The target was a DinB family protein from a Chloroflexota bacterium.

Target sequence: MPYDEPADLIASAEATIDTIALLLGDISEEVGDTPGAWSIAQILNHLLDTERRYFARVRRLRTESQPQMKVMPDADVTRLTALQAWKLFYKLRQRHIRLLRSLKPGEWRRSGTLSPIGKVTIAGIIRHMSAHDAAHTAQIARRLSGRPG

Starting nanobody, numbered sequentially along the chain: QVQLVESGGGLVQAGDSLRLSCAASGRSISTYIMAWFRQAPGKEREFVAAIDASGRDPYYADSVRGRFTISKDNAKNTVNLRMNSLKSEDTAIYYCAADSDNDLFRIVKAKAYDYWGQGTQVTVSS

Modelled complex:
């Protein structure tokens, strides 16, 4: 099963920021709009918002015995510039990777509940993060290389 | 584009079991969250179960936890829902759905899903 090993999950988390850094090296603060699609800034803000949620849940699963957590209601979407969102995402992902590297093998199975979703584990959250990273990294690449108009 | 086709619905009695299948085509579902939703007449579509891209992490609505089992076969490009101990309140059209964003925090929200099947009717008589 791909990405089931802690080392593979950590490598995926690292690859995401390395890949996005390479992609963004070709853009400016004034990345333009594409009709009907998320801008680079919108994609990066979404990644930042999701990373905050992942990191918060992983931290609680690490430190609490079977925490009872809730999915926060859909609320304000972060609306930073592409550069601001990228810098914050990069910084937070680096902290997240440091936490993951500090986990003992058995800690990856630590679990709690995330209402209304149900049972979650650290490994499960990071598998979701890896798939989410891949989807949005591909989205960024498409906007930069094949933009309409 | 991924196309989703549900099968396995039908008329059963309370207490029976039923297995729904969702066949996907066009793209591999190995990178998608897959889910089942259901809709009873006059009600809004509601979350039933979901499974992550890898197929390892299932999630269930409280009303079906312990009775229903979602599974995913990435090699066959199918998602299944085994429904045990069926009740009259399980009567609904069941829809298969796919989310390409893989957003765990929206997994129960119908709006998160990009692709939907046409549905299969499950009717549970008492």
């Amino acid at each position: 099963m791909p990405y089931d090993e802690p080392a593979d999950l950590i490598a995926s988390a690292e690859a995401t920021i390395d890949t996005i850094a390479l992609l963004l090296g070709d853009i400016s603060e004034e990345v333009g709009d594409t009709p009907g699609a998320w801008s680079i800034a919108q994609i990066l803000n979404h990644l930042l918002d999701t990373e905050r949620r992942y990191f918060a849940r992983v931290r609680r699963l690490r430190t609490e015995s079977q925490p009872q957590m809730k999915v926060m209601p859909d609320a304000d979407v972060t609306r930073l510039t592409a550069l601001q969102a990228w810098k914050l995402f990069y910084k937070l992902r680096q902290r997240h990777i440091r936490l993951l590297r500090s986990l003992k093998p058995g800690e990856w199975r630590r679990s709690g509940t995330l209402s209304p979703i149900g049972k979650v584990t650290i490994a499960g959250i990071i598998r979701h993060m890896s798939a989410h990273d891949a989807a949005h990294t591909a989205q960024i690449a498409r906007r930069l290389s094949g933009r309409p108009g | 584009q991924v196309q989703l086709v549900e099968s396995g619905g039908g008329l059963v009695q309370a207490g029976d079991s039923l297995r729904l299948s969702c066949a996907a085509s066009g793209r591999s579902i190995s990178t998608y969250i897959m889910a089942w939703f259901r809709q009873a007449p006059g009600k809004e579509r509601e979350f039933v179960a979901a499974i992550d891209a890898s197929g390892r992490d299932p999630y269930y609505a409280d009303s079906v936890r312990g009775r229903f089992t979602i599974s995913k076969d990435n090699a066959k490009n199918t998602v299944n829902l085994r429904m045990n101990s069926l009740k009259s309140e399980d009567t609904a059209i069941y829809y298969c759905a796919a989310d390409s964003d893989n957003d765990l925090f929206r997994i129960v929200k119908a709006k998160a899903y990009d692709y939907w099947g046409q549905g299969t009717q499950v009717t549970v008589s008492s």

All structures and effects described here are model predictions, and none has been checked by experiment.

Modeling suggested that, upon D101R, the binder lost much of its affinity for the target. Asp101, in the binder's CDR3, had rested against the target's His136, and with arginine there the complex could not be modeled reliably. A long, positive side chain may have been a poor fit beside that histidine. The starting sequence remained the working design.

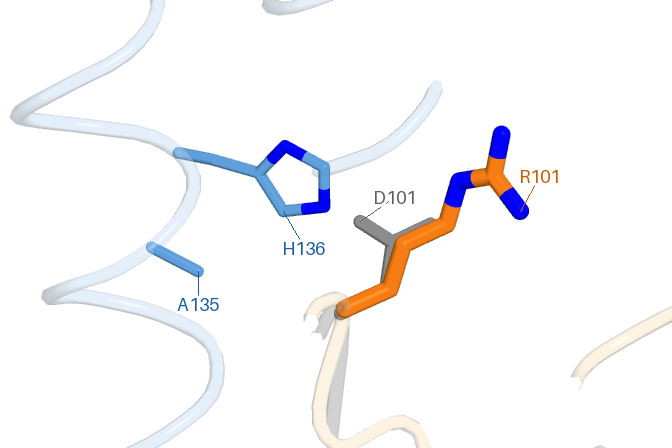
D101R laid onto the earlier pose near the target's Ala135 and His136, with the old side chain gray, the new one orange and target residues blue. Throughout, dashed lines are the polar contacts of just the one model drawn; the text goes by what most predictions agree on, which may be fewer bonds.

V108S was predicted to make binding much weaker and was dropped. The binder's Val108, also in CDR3, had lain against the target's Pro116 and Ile117, whereas the serine variant had no dependable placement. A small polar residue probably covered this nonpolar patch poorly.

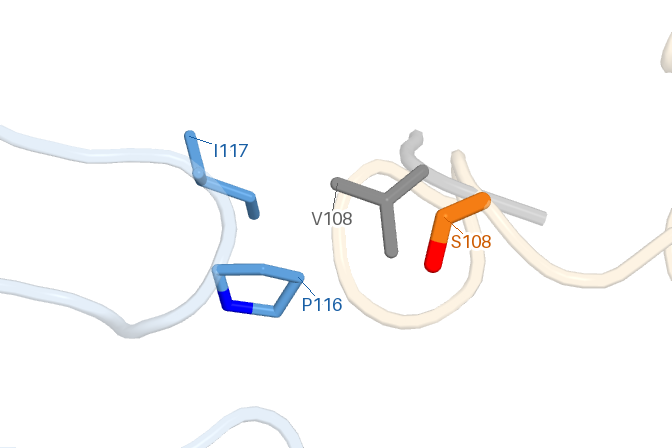
V108S beside the target's Pro116 and Ile117.

My guess from the modeling was that D103E strengthened binding. In CDR3, Asp103 had only grazed the target's His46, Arg53 and His132, while Glu103 formed hydrogen bonds to His46, His132 and His136. The extra methylene apparently brought the same carboxylate within reach of the histidine cluster. This variant became the working design.

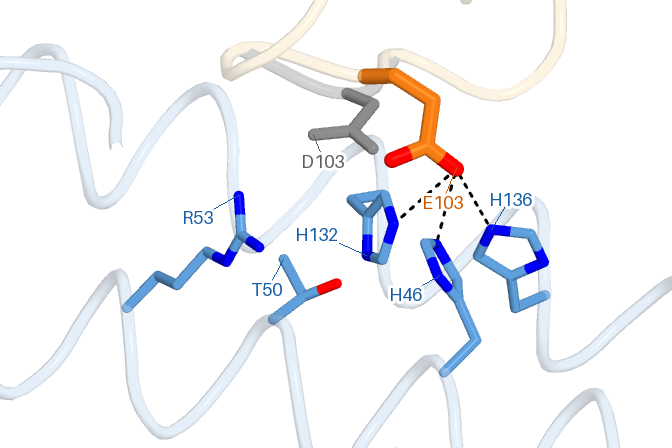
D103E among the target's His46, Arg53, His132 and His136.

The predicted effect of R56S+E103D on affinity was detrimental. In CDR2, Ser56 still touched the target's Arg127 and removed a close pairing of positive charges, but it gave up Arg56's salt bridge to the target's Asp4. Shortening Glu103 broke its hydrogen bonds to the histidines, although the binder's Asp101 gained one to His136. The reversal at 103 might alone have explained the loss, so the cost of Ser56 stayed uncertain. Neither change was kept.

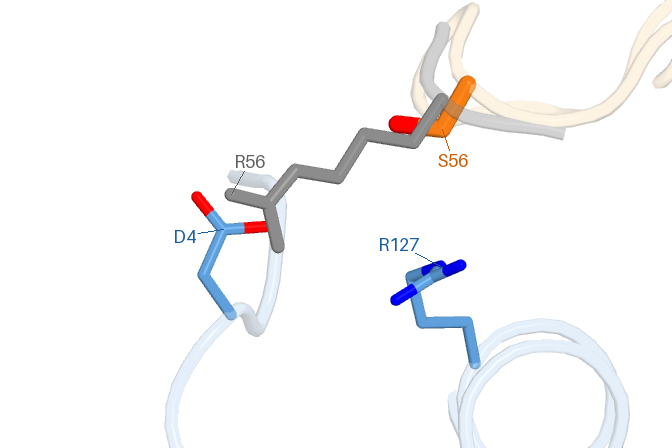
R56S near the target's Asp4 and Arg127.

The S54V+D57P+L104I variant was predicted to bind far worse and was discarded. In the binder's CDR2, Ser54 had brushed the target's Arg127 and Asp57 had formed a salt bridge with it, while Leu104 in CDR3 had sat against the target's Ile117 and His128. No credible complex emerged. Proline removed a charge and restricted the backbone, and isoleucine moved a branch closer to the main chain, but this step could not separate such effects.

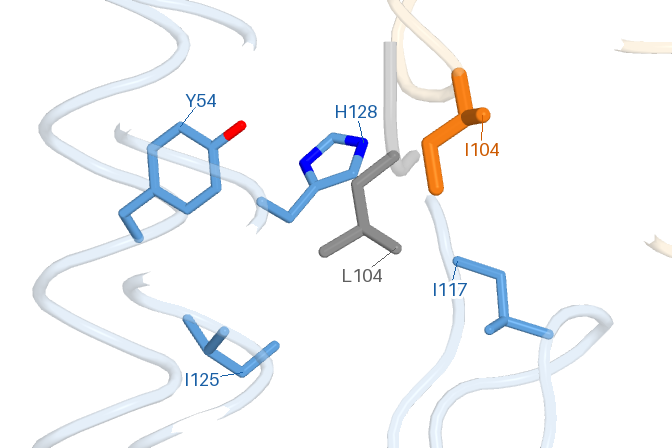
L104I near the target's Tyr54, Ile117, Ile125 and His128.

Modeling suggested that N102S+L104V cost the binder a great deal of affinity, and the pair was left behind. Asn102 had contacted the target's Ala131 and His132, and Leu104 its Ile117 and His128. The variant's position on the target was unresolved. Both replacements were shorter, so they may have left this stretch of CDR3 underfilled.

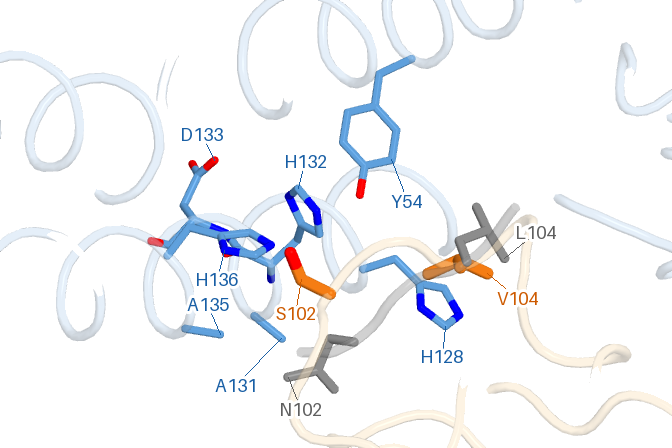
N102S+L104V laid onto the earlier pose near the target's Tyr54, His128, Ala131 and His132.

Y59R+F105D+K109Y made predicted binding stronger and gave the new working design. In CDR2, Arg59 exchanged tyrosine's contacts with the target's His128 for hydrogen bonds to the backbone of Ile117 and Lys119, while still leaning on Ile117. Phe105 had lain against the target's Thr50, Arg53, Tyr54, Val71 and Leu114. Asp105 gave up much of that packing but formed salt bridges with Arg53 and Arg57 and a hydrogen bond to the Met72 backbone.

Tyr109 in CDR3 only skimmed the target's Val71 and Pro116, where lysine had made no lasting contact. Elsewhere, the binder's Ile33 left His128, and its Asp57 traded the Arg127 salt bridge for a hydrogen bond to His128. Matching an acid to the target's arginines was a plausible source of the gain, though no change was tried alone.

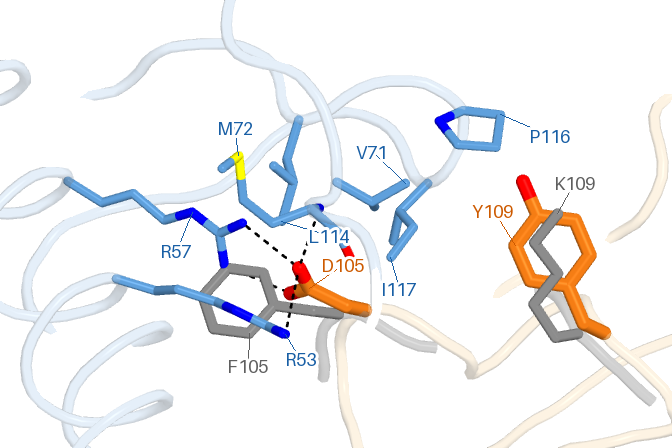
F105D+K109Y near the target's Arg53, Arg57, Val71, Met72 and Pro116.

My reading of the prediction was that R56K+D57M weakened binding sharply. Lys56 preserved the salt bridge to the target's Asp4, but Met57 lay against Gly124 and no longer hydrogen-bonded to His128. The binder's Asp52 also lost touch with His128, and its Arg59 lost the bond to the Ile117 backbone. That suggested a wider loosening of CDR2, more plausibly from methionine than from the conservative lysine. The working design was unchanged.

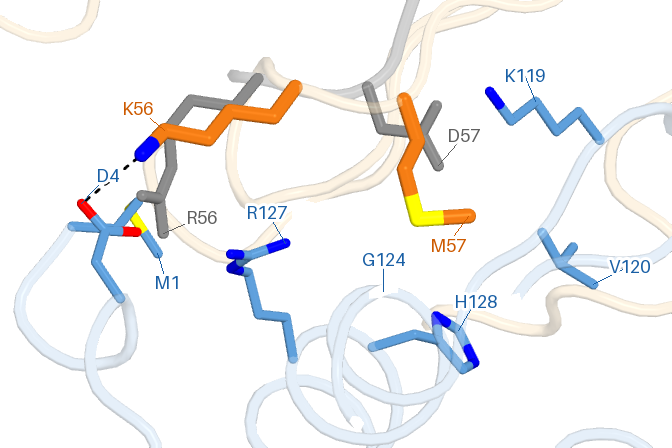
R56K+D57M near the target's Asp4, Gly124, Arg127 and His128.

For R27I+Y109F, the expected effect on affinity was unfavorable. Ile27, in CDR1, removed a positive charge near the target's Arg142 but also lost contact with it, and Phe109 settled against the target's Val71 and Pro73. Meanwhile the binder's Glu103 gained a salt bridge to Arg53, and both it and Asp101 lost hydrogen bonds to His136. Those losses may have outweighed the gains, though the contacts gave no clear answer. Both changes were dropped.

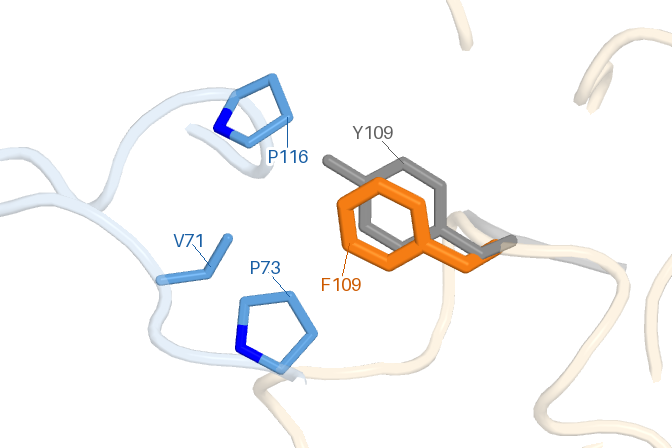
Y109F beside the target's Val71, Pro73 and Pro116.

The R59Y+E103D+D105F variant bound far worse in the model and was not adopted. It amounted to the starting sequence with only Tyr109 retained. Tyr59 returned to the target's His128 and Phe105 to the surface around Tyr54 and Leu114. Gone were the binder's hydrogen bonds to the Ile117 and Lys119 backbone, those from position 103 to the histidines, and the salt bridges from 105 to Arg53 and Arg57. Together these polar contacts seemed worth more than the restored aromatic packing.

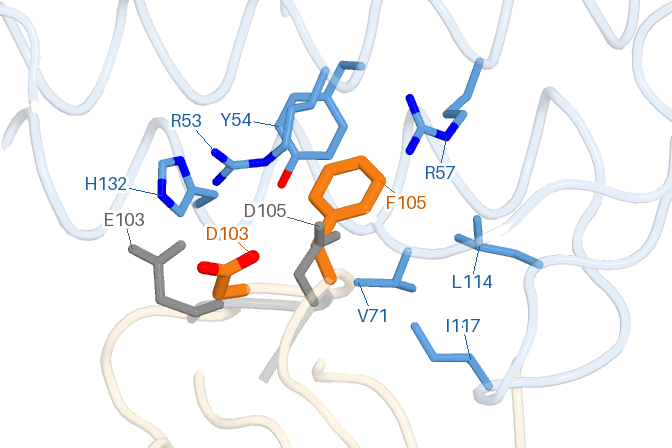
D105F+E103D near the target's Arg53, Tyr54, Arg57, Leu114 and His132.

Modeling suggested that, upon D105W+R106D, affinity fell steeply, with no trustworthy structure for the complex. Asp105 had paired with the target's Arg53 and Arg57. Its CDR3 neighbor Arg106, though close to the positive Arg53, had bridged to the target's Asp74, bonded to the Met72 backbone and touched Pro73. The changes probably spoiled both charge matches, placing a bulky ring by the arginines and an acid by Asp74. Neither was carried forward.

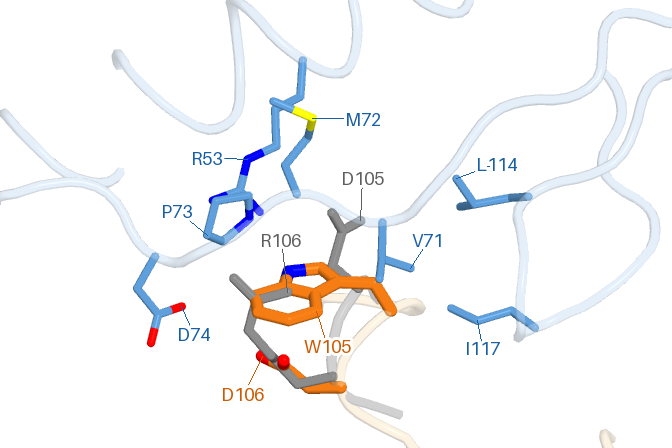
D105W+R106D laid onto the earlier pose near the target's Arg53, Met72, Pro73 and Asp74.

D101F+L104F was predicted to make binding stronger, and this variant became the working design. Phe101 lay against the target's His136 and Gln139, replacing the hydrogen bonds made by Asp101. Phe104 kept leucine's contacts with the target's Ile117 and His128 and reached Val120 in place of Leu114. The binder's Asn102 gained a hydrogen bond to the Ala131 backbone, while Asp105 lost its bond to Met72. The broad rings may have covered these surfaces better, but their separate shares were unknown.

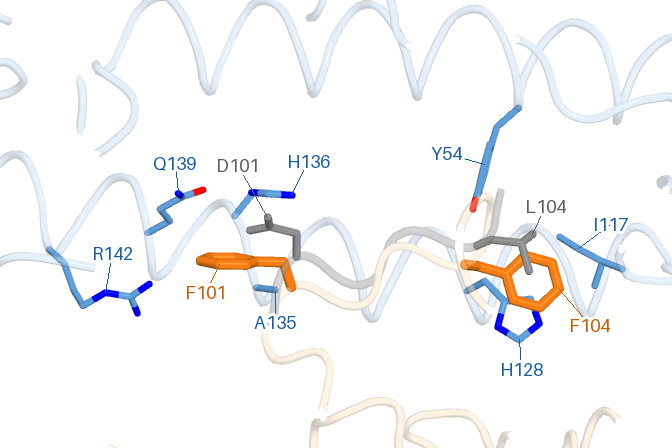
D101F+L104F near the target's Ile117, His128, His136 and Gln139.

My guess, going by the model, was that V108L left binding essentially unchanged. Val108 by now only brushed the target's Pro116, and leucine made fuller contact with Pro116 and Ile117. Taken with the serine result, this suggested that the site preferred a nonpolar residue but did not reward extra size. Valine stayed.

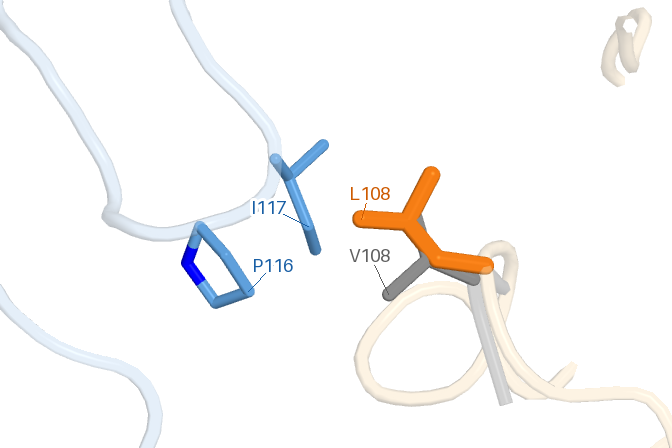
V108L beside the target's Pro116 and Ile117.

The computed effect of D57T+S100W+D105F on affinity was strongly detrimental, and the set was discarded. Asp57 had hydrogen-bonded to the target's His128, Ser100 in CDR3 had grazed Ala135, and Asp105 had bridged to Arg53 and Arg57. The model found no convincing arrangement for the variant. Loss of either acid or crowding by tryptophan could have been responsible.

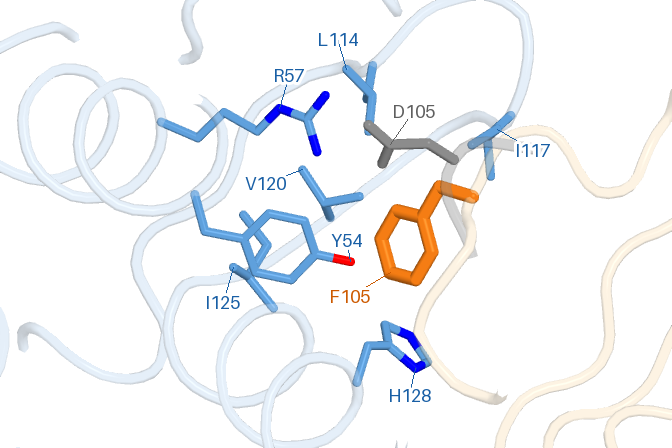
D105F laid onto the earlier pose near the target's Tyr54, Arg57, Leu114 and Ile117.

The D57E+F104V variant was expected to bind much worse and was set aside. Glu57 kept the hydrogen bond to the target's His128 and added a salt bridge to Arg127, but Val104 touched only His128, losing Ile117 and Val120. The binder's Arg59 and Asn102 also lost their bonds to the backbone of Ile117 and Ala131, respectively. The smaller residue at 104 seemed the likelier cause, and the new salt bridge did not compensate.

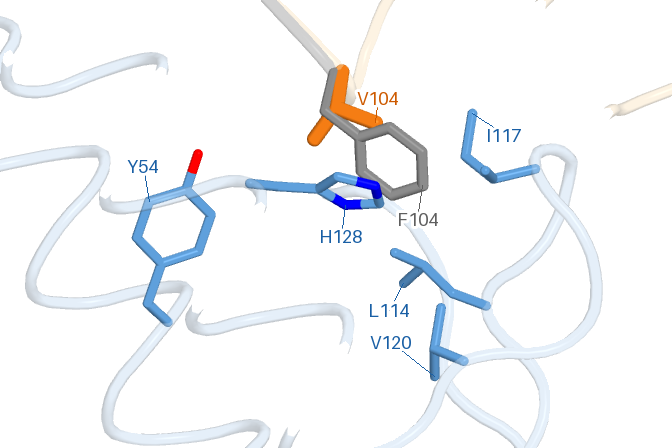
F104V near the target's Ile117, Val120 and His128.

Modeling suggested that, with F104N+V108I, the binder lost much of its affinity and no longer had a well-defined position on the target. Isoleucine was a mild change at 108, which had only skimmed the target's Pro116 and had tolerated leucine. Suspicion therefore fell on Asn104, a polar residue where the ring had covered the target's Ile117, Val120 and His128. The working design stood.

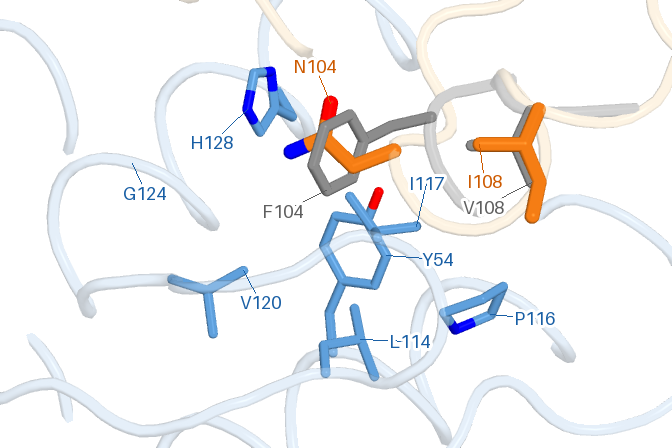
F104N+V108I laid onto the earlier pose near the target's Pro116, Ile117, Val120 and His128.

R59G+F104S made predicted binding far weaker and was not kept. Glycine removed the side chain that had bonded to the backbone of the target's Ile117 and Lys119, and serine removed the ring against Ile117, Val120 and His128. The complex could not be placed with any assurance, perhaps because CDR2 and CDR3 both lost their hold around Ile117.

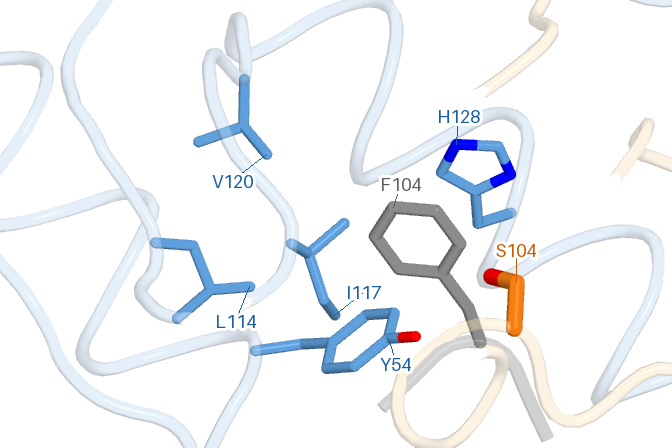
F104S laid onto the earlier pose near the target's Ile117, Val120 and His128.

The best design overall carried Y59R+D101F+D103E+L104F+F105D+K109Y. It had a confidently modeled interface and was predicted to bind far better than the starting nanobody.

Final sequence: QVQLVESGGGLVQAGDSLRLSCAASGRSISTYIMAWFRQAPGKEREFVAAIDASGRDPRYADSVRGRFTISKDNAKNTVNLRMNSLKSEDTAIYYCAADSFNEFDRIVYAKAYDYWGQGTQVTVSS

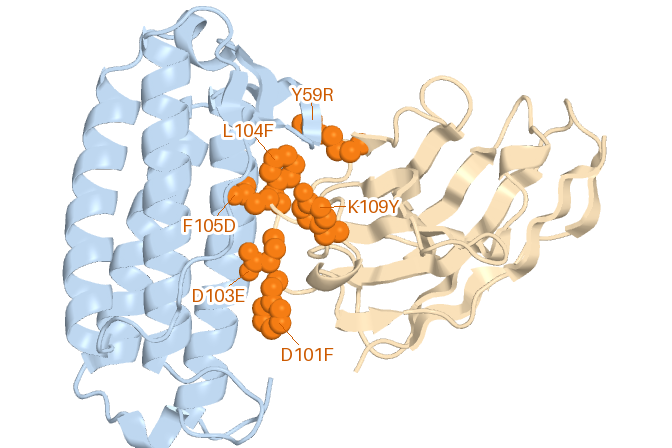
The final complex, with the target pale blue, the binder pale orange and side chains that differ from the start as orange spheres.

The predictions favored a binder whose CDR3 matched both the charged and the nonpolar parts of this target. The clearest single gain was Glu103, long enough to reach the target's His46, His132 and His136. Within combined changes, they favored Phe104 against the target's Ile117, Val120 and His128, Phe101 against His136 and Gln139, and Asp105 facing Arg53 and Arg57. The binder's Arg106 supplied a partner for Asp74, and valine or leucine served at 108 beside Pro116. In CDR2, the favored arrangement had Arg56 paired with the target's Asp4, Asp57 bonded to His128, and Arg59 reaching the backbone of Ile117 and Lys119.

The predictions argued against arginine at 101, serine at 108 and shortening Glu103. Every variant with a smaller, polar or beta-branched residue at 104 also fared badly, as did every one that replaced Asp57 or put a ring in place of Asp105, although each of those carried other changes too.